# Mutating a minibinder against the ATP synthase epsilon chain

The target was the ATP synthase epsilon chain from Planctomycetota.

Target sequence: MRVERAARFPLRFAPQSCGKGRVTKANTMSFTCAIVTPSDAILDTPASYASFEAWDGQQGVASGASAFLTKLGTGVVTVQTDGGASRVFVLDGGFAQMDGSRLTLLTEKAMEASGIDITAAERELADANAKVLGSGDRATTLDERAAIERAQRLARAKIMAAQAARK

Starting binder: MKKDKISERIYRLIREIIKELREMGNVEIAEEFEELMKELKKGEGDPKEFIKKIIKLLDKYAEEN

The predicted pose of the binder on its target:
Amino acid sequence: MRVERAARFPLRFAPQSCGKGRVTKANTMSFTCAIVTPSDAILDTPASYASFEAWDGQQGVASGASAFLTKLGTGVVTVQTDGGASRVFVLDGGFAQMDGSRLTLLTEKAMEASGIDITAAERELADANAKVLGSGDRATTLDERAAIERAQRLARAKIMAAQAARK
Amino acid sequence: MKKDKISERIYRLIREIIKELREMGNVEIAEEFEELMKELKKGEGDPKEFIKKIIKLLDKYAEEN
């Protein structure tokens, strides 16, 4: 795969028009999808499609996508493996790097949906929601509000992932 | 530095990042990643620390450009 000059930072180069055919026949080939944390590579498998939460919204990748480097938000990652299985994860920040044949999701925190305790995630969401209500009597700093919103987003992602994996 | 699978993946990732940055003409940031590669090769530190350093360096580059 030839890598074209990436776009200027911030970490977004290629048009997200993956599958538009600027590269080889994207829809007929697989790519390698890896999820890497400091402690483990929790996924490294051939895949036909991956979806992840970038900082600016959900993104999809198919084989033959142009090279890119983008920042991850907090959300659900779904990987369609070549074996036909769908694997679901929650990632909380990091970066996605694609070189045309290998997508690497680099993150400090990841969990597979099958290991998520949905009851604990629902409690986490209730706790985060309660912090919004409990802070109403005093000014909430921008940092405090951002932390609460991230906690809400993470808990919702865990619930969504756990529900999806139960099928 | 440990010789586990995570160390091998970090090496590969940094090499690919350096390659792409140099192809784009972003030599200064590529040199910062080359310094990080040297630290990794010395076997000093926790693999978790290197993941954090990679993320921080990418964020720094995004902020400056």
């Amino acid at each position: 795969m030839r890598v074209e000059r990436a776009a200027r930072f911030p970490l977004r180069f290629a048009p997200q028009s993956c599958g538009k055919g600027r590269v080889t026949k994207a829809n007929t080939m697989s790519f390698t999808c890896a999820i890497v944390t400091p402690s483990d590579a929790i996924l490294d498998t051939p895949a036909s499609y991956a979806s992840f939460e970038a900082w600016d919204g959900q993104q999809g990748v198919a084989s033959g996508a142009s090279a890119f480097l983008t920042k991850l938000g907090t959300g659900v990652v779904t990987v369609q493996t070549d074996g036909g299985a769908s694997r679901v994860f929650v990632l909380d920040g990091g970066f996605a790097q694609m070189d045309g044949s290998r997508l690497t999701l680099l993150t400090e925190k990841a969990m597979e949906a099958s290991g998520i305790d949905i009851t604990a995630a629902e409690r986490e969401l209730a706790d985060a929601n309660a912090k919004v209500l409990g802070s109403g009597d005093r000014a909430t700093t921008l940092d405090e509000r951002a932390a609460i919103e991230r906690a809400q987003r993470l808990a919702r992602a865990k619930i969504m992932a756990a529900q999806a994996a139960r099928k | 530095m440990k010789k586990d699978k995570i160390s091998e993946r970090i090496y590969r990732l940094i090499r690919e990042i350096i390659k792409e940055l140099r192809e784009m003409g972003n030599v200064e940031i590529a040199e910062e990643f080359e310094e990080l590669m040297k630290e990794l090769k010395k076997g000093e530190g926790d693999p978790k620390e290197f993941i954090k350093k990679i993320i921080k360096l990418l964020d720094k580059y995004a902020e400056e450009n």

All structures and binding effects described here came from computation rather than experiment.

## 1. E16Q

Introduced into the binder, E16Q left predicted affinity about the same. On helix 1, glutamine removed a like-charge pairing with target D99 and rested against target Q97 and D99. Relieving that repulsion was apparently not enough, and the starting design remained the incumbent.

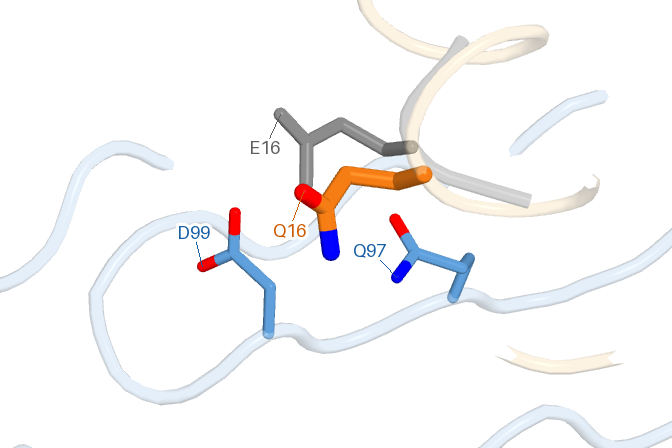
E16Q beside target Q97 and D99, with the old side chain gray, the new one orange and target residues blue. In every panel, a dashed line is a polar contact in that particular model; the text follows the consensus of the predictions, so the two can differ.

## 2. I6V

Given I6V, the mutant was expected to roughly equal the incumbent in binding. Isoleucine, early in helix 1, had lain against target P38 and D40, whereas the shorter valine only grazed that stretch. The original packing seemed to matter little, and valine was not adopted.

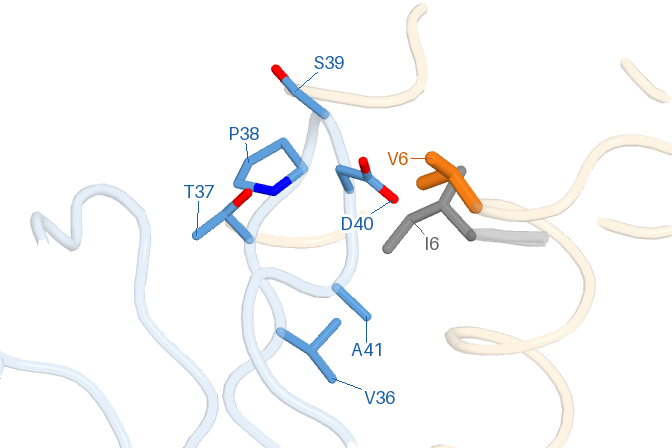
I6V beside target residues V36 through A41.

## 3. E23N, I55E, L58M and D59E

Adding E23N, I55E, L58M and D59E resulted in a predicted loss of binding. On helix 3, I55, L58 and D59 had all touched target F95, with D59 also pairing with target K71; binder E23 had no lasting contact. The mutant could not be placed reliably and was discarded. Putting a charge in place of I55, against an aromatic ring, was one plausible cost.

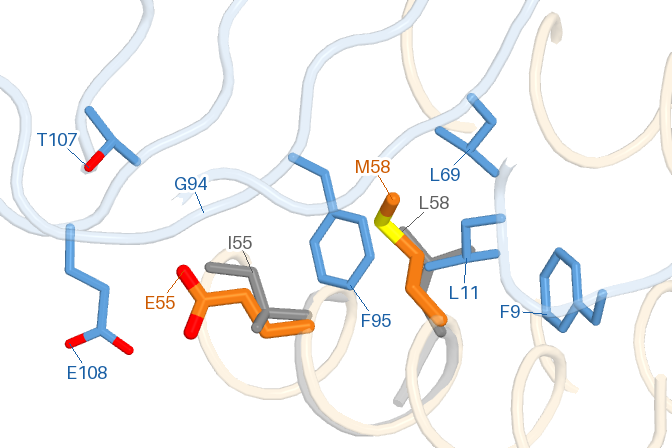
I55E and L58M, overlaid on the earlier pose, near target L11, L69 and F95.

## 4. I6L

Against the target, I6L made for a better predicted binder, which became the incumbent. Leucine gave up target P38 and D40 and merely brushed V36, so its own contacts did not explain the gain. A wider adjustment may have helped: binder K52 moved from target E108 to P38, and binder I55 from target F95 to T107.

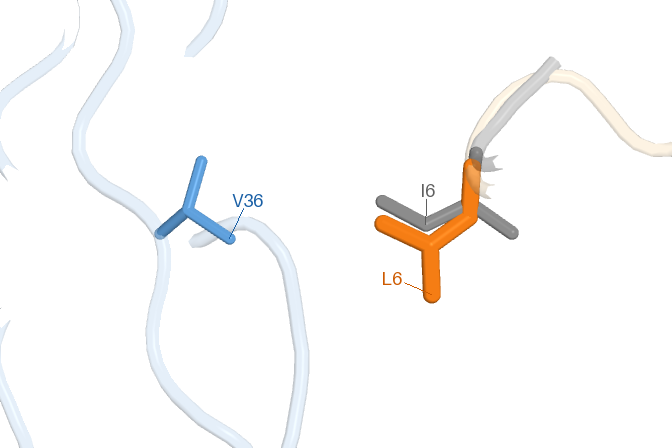
I6L near target V36, with the old binder overlaid on the new pose.

## 5. I51W

Once introduced, I51W compromised the computed affinity and was rejected. This helix 3 isoleucine had nestled among target V36, T37, P38 and L106. Tryptophan also reached target T107 and E108, but the binder shifted, and its K48 and K52 left target P38. The large ring probably could not fit without displacing the helix.

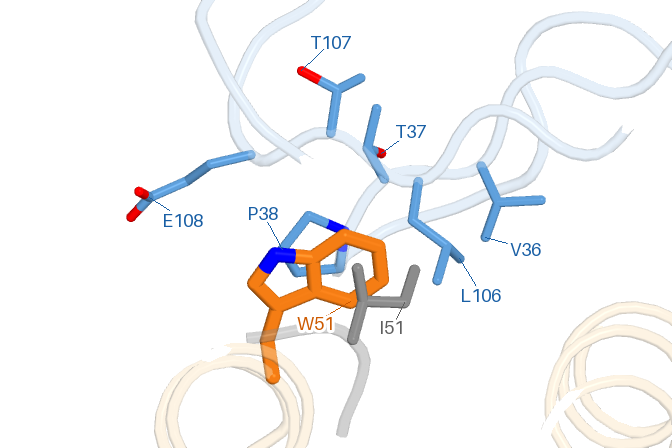
I51W among target V36 to P38 and L106 to E108, with the old binder overlaid on the new pose.

## 6. R9K, E16N, I54V and D59Y

With R9K, E16N, I54V and D59Y, the mutant was expected to surpass the incumbent in binding, and all four were kept. Binder K9 preserved a salt bridge to target D44, while V54 loosened its contact with target L106. Neutral N16 hydrogen-bonded to target Q97 and D99, and Y59 lay against target K71 and F95 while bonding to the G94 backbone. The new hydrogen bonds may have helped, although no mutation was isolated.

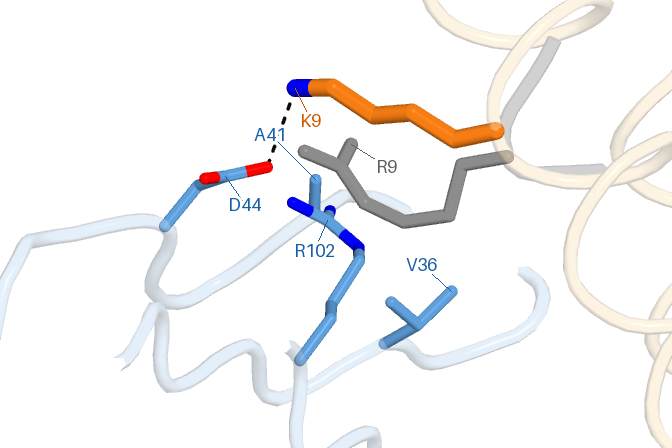
R9K near target A41, D44 and R102.

## 7. M24W, V54Q, I55R and Y59R

Taking on M24W, V54Q, I55R and Y59R brought a large loss of predicted binding. Binder M24 had made no steady contact, but V54 and I55 had faced target L106, and Y59 had covered target F95. Polar and charged replacements presumably suited that nonpolar patch poorly, though no dependable pose emerged to confirm it. The incumbent stood.

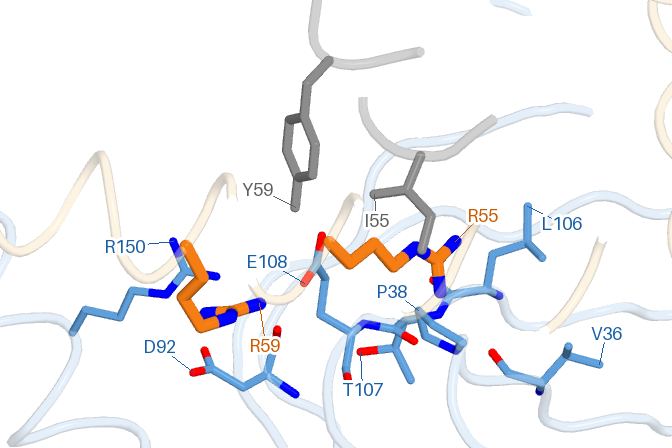
I55R and Y59R, overlaid on the earlier pose, near target D92, L106 and E108.

## 8. E20Y

E20Y made for a better binder in the model and was carried forward. Glutamate on helix 1 had touched target F68, whereas tyrosine spread across A67, F68 and L69. Binder Y61 also met target L69, although N16 lost its hold on target Q97. The ring probably buried hydrophobic surface that a carboxylate covered poorly.

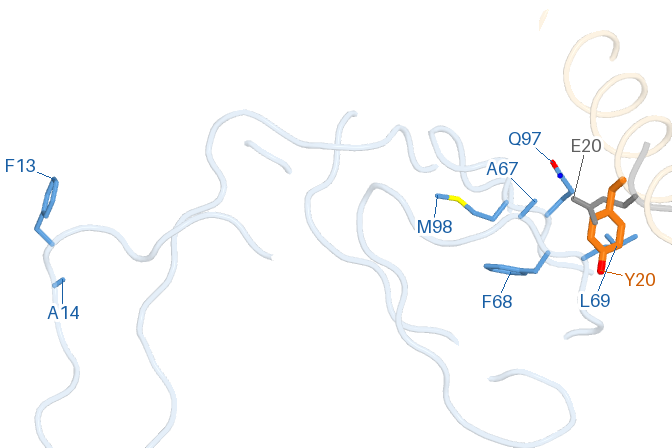
E20Y beside target A67, F68 and L69.

## 9. R12K, V54A, I55T and Y61L

Introduced together, R12K, V54A, I55T and Y61L severely compromised predicted affinity and were dropped. Binder K12 still held a positive charge near target R102. On helix 3, A54 and T55 both lost target L106, the threonine meeting F95 instead, and L61 scarcely reached target L69. The smaller side chains likely left the hydrophobic interface underfilled.

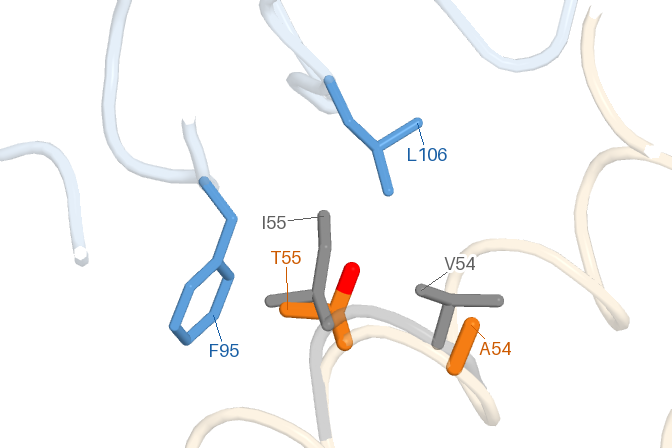
I55T and V54A near target F95 and L106, with the old binder overlaid on the new pose.

## 10. K9A, Y20H and K48R

Given K9A, Y20H and K48R, the mutant was expected to fall short of the incumbent in binding and was set aside. Alanine removed the salt bridge to target D44, histidine lost target A67, and arginine added target S39. Binder L58 and Y61 also parted from target L69, so thinner coverage there was a possible cause.

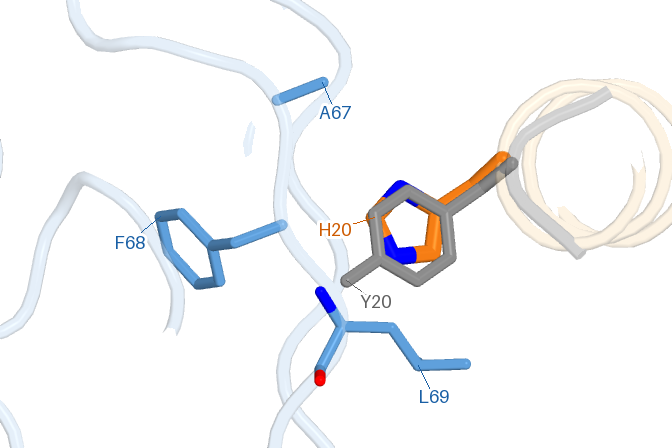
Y20H beside target A67, F68 and L69.

## 11. L21M, F50T, I51V and I55Y

The result of L21M, F50T, I51V and I55Y was a modelled loss of binding, so none was retained. Binder M21 still skimmed target L69, V51 lost target T37, and Y55 gained a hydrogen bond to the target G94 backbone. These contacts offered no clear explanation. Binder position 50 stayed off the target, but its phenylalanine may have supported the fold.

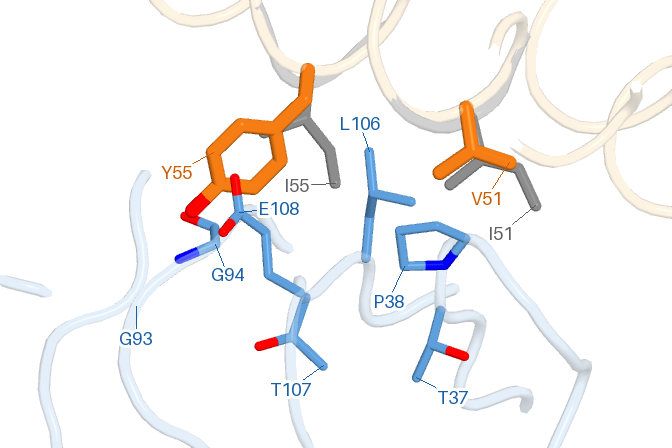
I55Y and I51V near target T37, P38, G94 and L106.

## 12. I17L, I51V and A62F

Against the target, I17L, I51V and A62F made for a stronger predicted binder and a new incumbent. Binder L17 settled against target L69 and Q97, while V51 again lost target T37. Near the end of helix 3, alanine had touched only target F95, whereas phenylalanine also reached L69, T70 and K71. Fuller packing around target L69 from both helices probably contributed.

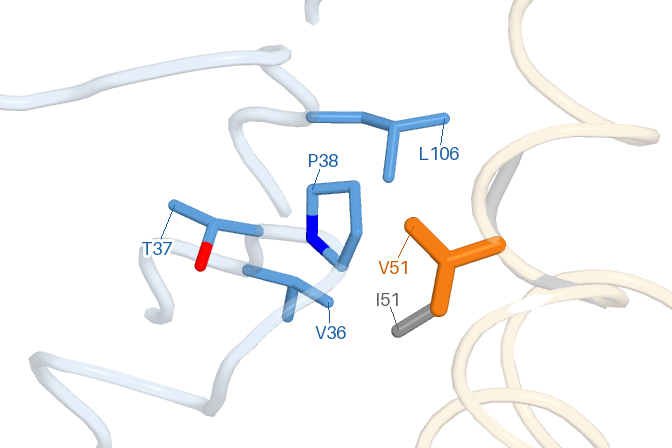
I51V near target V36, T37, P38 and L106.

## 13. K48R

Introduced alone, K48R roughly conserved the computed affinity and was not kept. Arginine maintained contact with target P38 and extended along the loop to S39, without evident benefit. This suggested that the loss in mutant 10 had come from its other mutations.

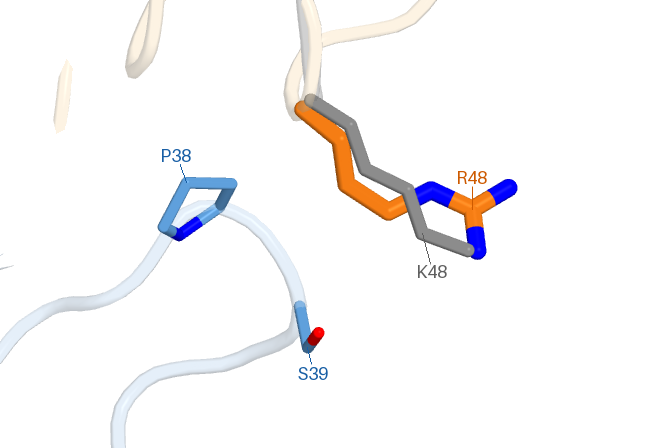
K48R beside target P38 and S39.

## 14. L17Q, V51Y, L58Y and Y59L

With L17Q, V51Y, L58Y and Y59L, binding was expected to fall far short of the incumbent's, and the mutant was rejected. Binder Q17 lost target L69, while Y58 and L59 stayed on target F95. Y51 hydrogen-bonded to the target backbone at V36 and T107, but binder K48 and K52 left target P38, and V54 left target L106. As with I51W, a bulky ring may have pried its neighbours away.

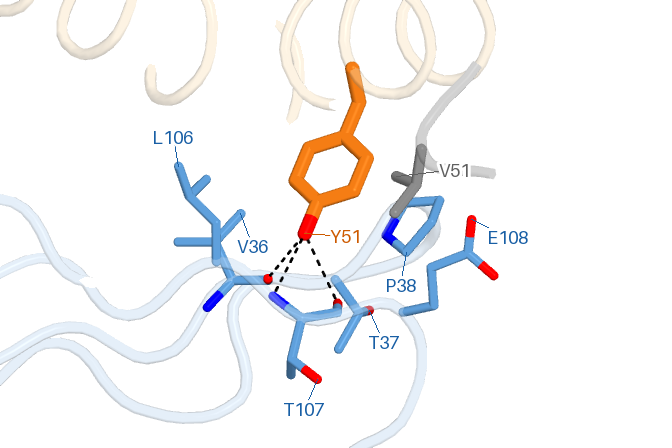
V51Y among target V36, P38, L106 and T107.

## 15. L6H, N16A, I55Y and Y59E

Taking on L6H, N16A, I55Y and Y59E produced essentially no change in predicted binding, and the incumbent stayed. Binder H6 and Y55 formed hydrogen bonds to the target backbone at T37 and G94, respectively. A16 gave up the bond to target D99, while E59 still touched target F95. Gains and losses may have cancelled.

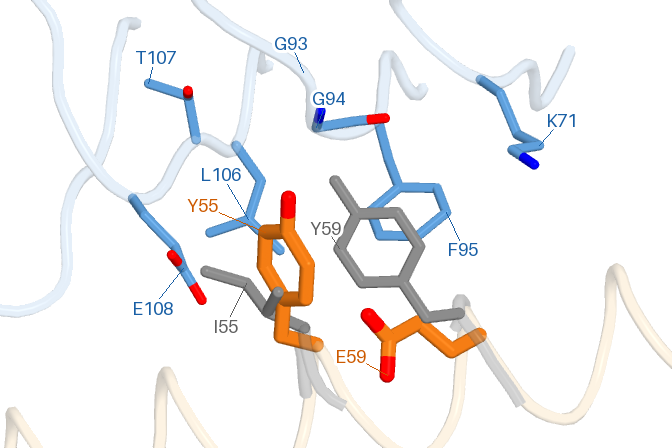
I55Y and Y59E near target K71, G94, F95 and L106.

## 16. L17A, Y20Q and L58M

L17A, Y20Q and L58M made for a far worse binder in the model and were discarded. Binder M58 retained target L69 and F95, but A17 lost L69, and Q20 traded the target's A67 to L69 patch for a hydrogen bond to its M98 backbone. That bond apparently could not replace the nonpolar packing of helix 1.

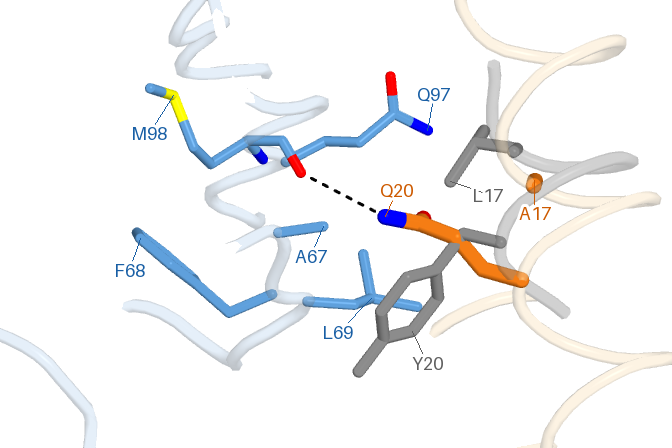
Y20Q and L17A near target F68, L69, Q97 and M98.

## 17. L13M, L58F and F62A

Introduced into the binder, L13M, L58F and F62A sharply reduced predicted affinity and were not retained. Binder A62 lost steady contact, while F58 took over target T70 and K71, and M13 added target F95 and Q97. The binder shifted, pulling its N16 from target D99 and its Y20 from target F68. Moving the ring a helical turn earlier seemed a poor substitute, though L13M may have shared the blame.

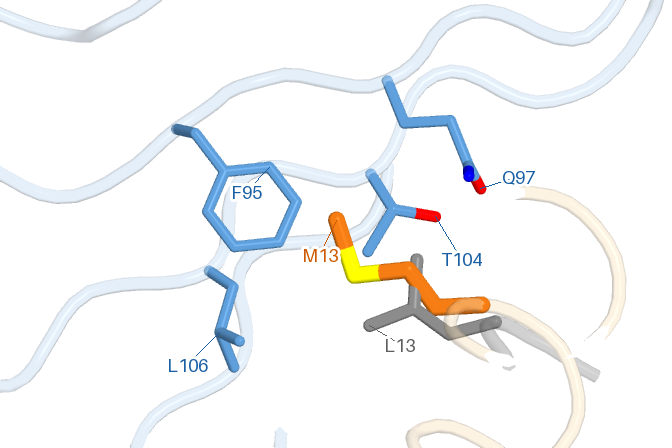
L13M beside target F95, Q97, T104 and L106.

## 18. M1S, K9A, I10T and Y59E

Given M1S, K9A, I10T and Y59E, the mutant was expected to bind better than the incumbent, which it replaced. Binder positions 1 and 10 made no lasting contact, E59 stayed on target F95, and A9 surrendered the salt bridge to target D44. Binder K2, L6 and V51 gained target D40, A41 and V36, respectively, perhaps reflecting a closer fit. The salt bridge thus appeared dispensable, making Y20H the likelier liability in mutant 10.

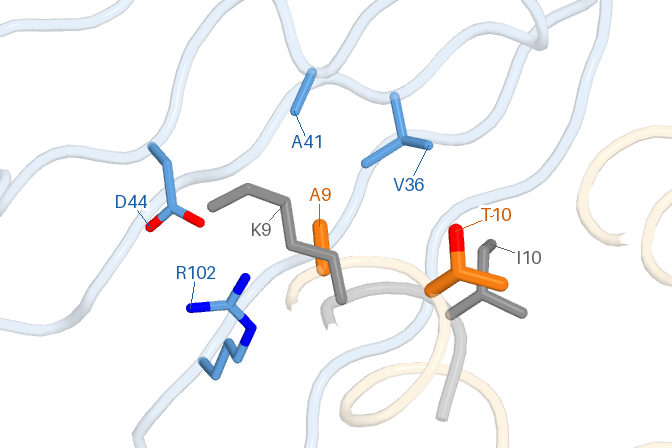
K9A and I10T near target V36, A41, D44 and R102.

## The final design

Mutant 18 was the best overall, with predicted binding far better than that of the starting design. It carried M1S, I6L, R9A, I10T, E16N, I17L, E20Y, I51V, I54V, D59E and A62F.

Final binder: SKKDKLSEATYRLIRNLIKYLREMGNVEIAEEFEELMKELKKGEGDPKEFVKKVIKLLEKYFEEN

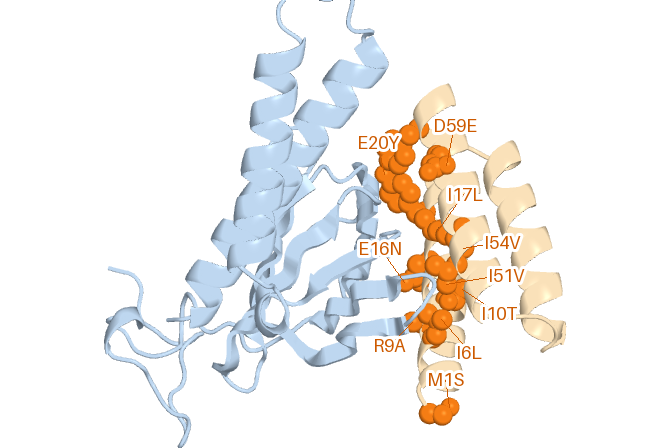
The final complex, with the target pale blue, the binder pale orange and side chains changed from the start as orange spheres.

## What the target favored

The predictions favored hydrophobic coverage of target F68, L69, F95 and L106. Binder helix 1 supplied L13, L17 and aromatic Y20, while helix 3 supplied aliphatic V54, I55 and L58 and aromatic Y61 and F62. Near the target's P38 loop, they favored leucine at binder position 6 and a compact aliphatic residue at 51. Only I6L and E20Y improved predicted binding as single mutations; the other gains came in combinations.

Polar contacts appeared more negotiable. Binder N16 offered target D99 a neutral hydrogen-bond partner, but position 9 did not need its salt bridge, and position 59 accepted tyrosine or glutamate. Largely on the evidence of combined mutations, the predictions disfavored large rings at binder position 51, charge at 55, replacement of L58, and smaller or more polar side chains in place of L17, Y20, V54, I55 and F62.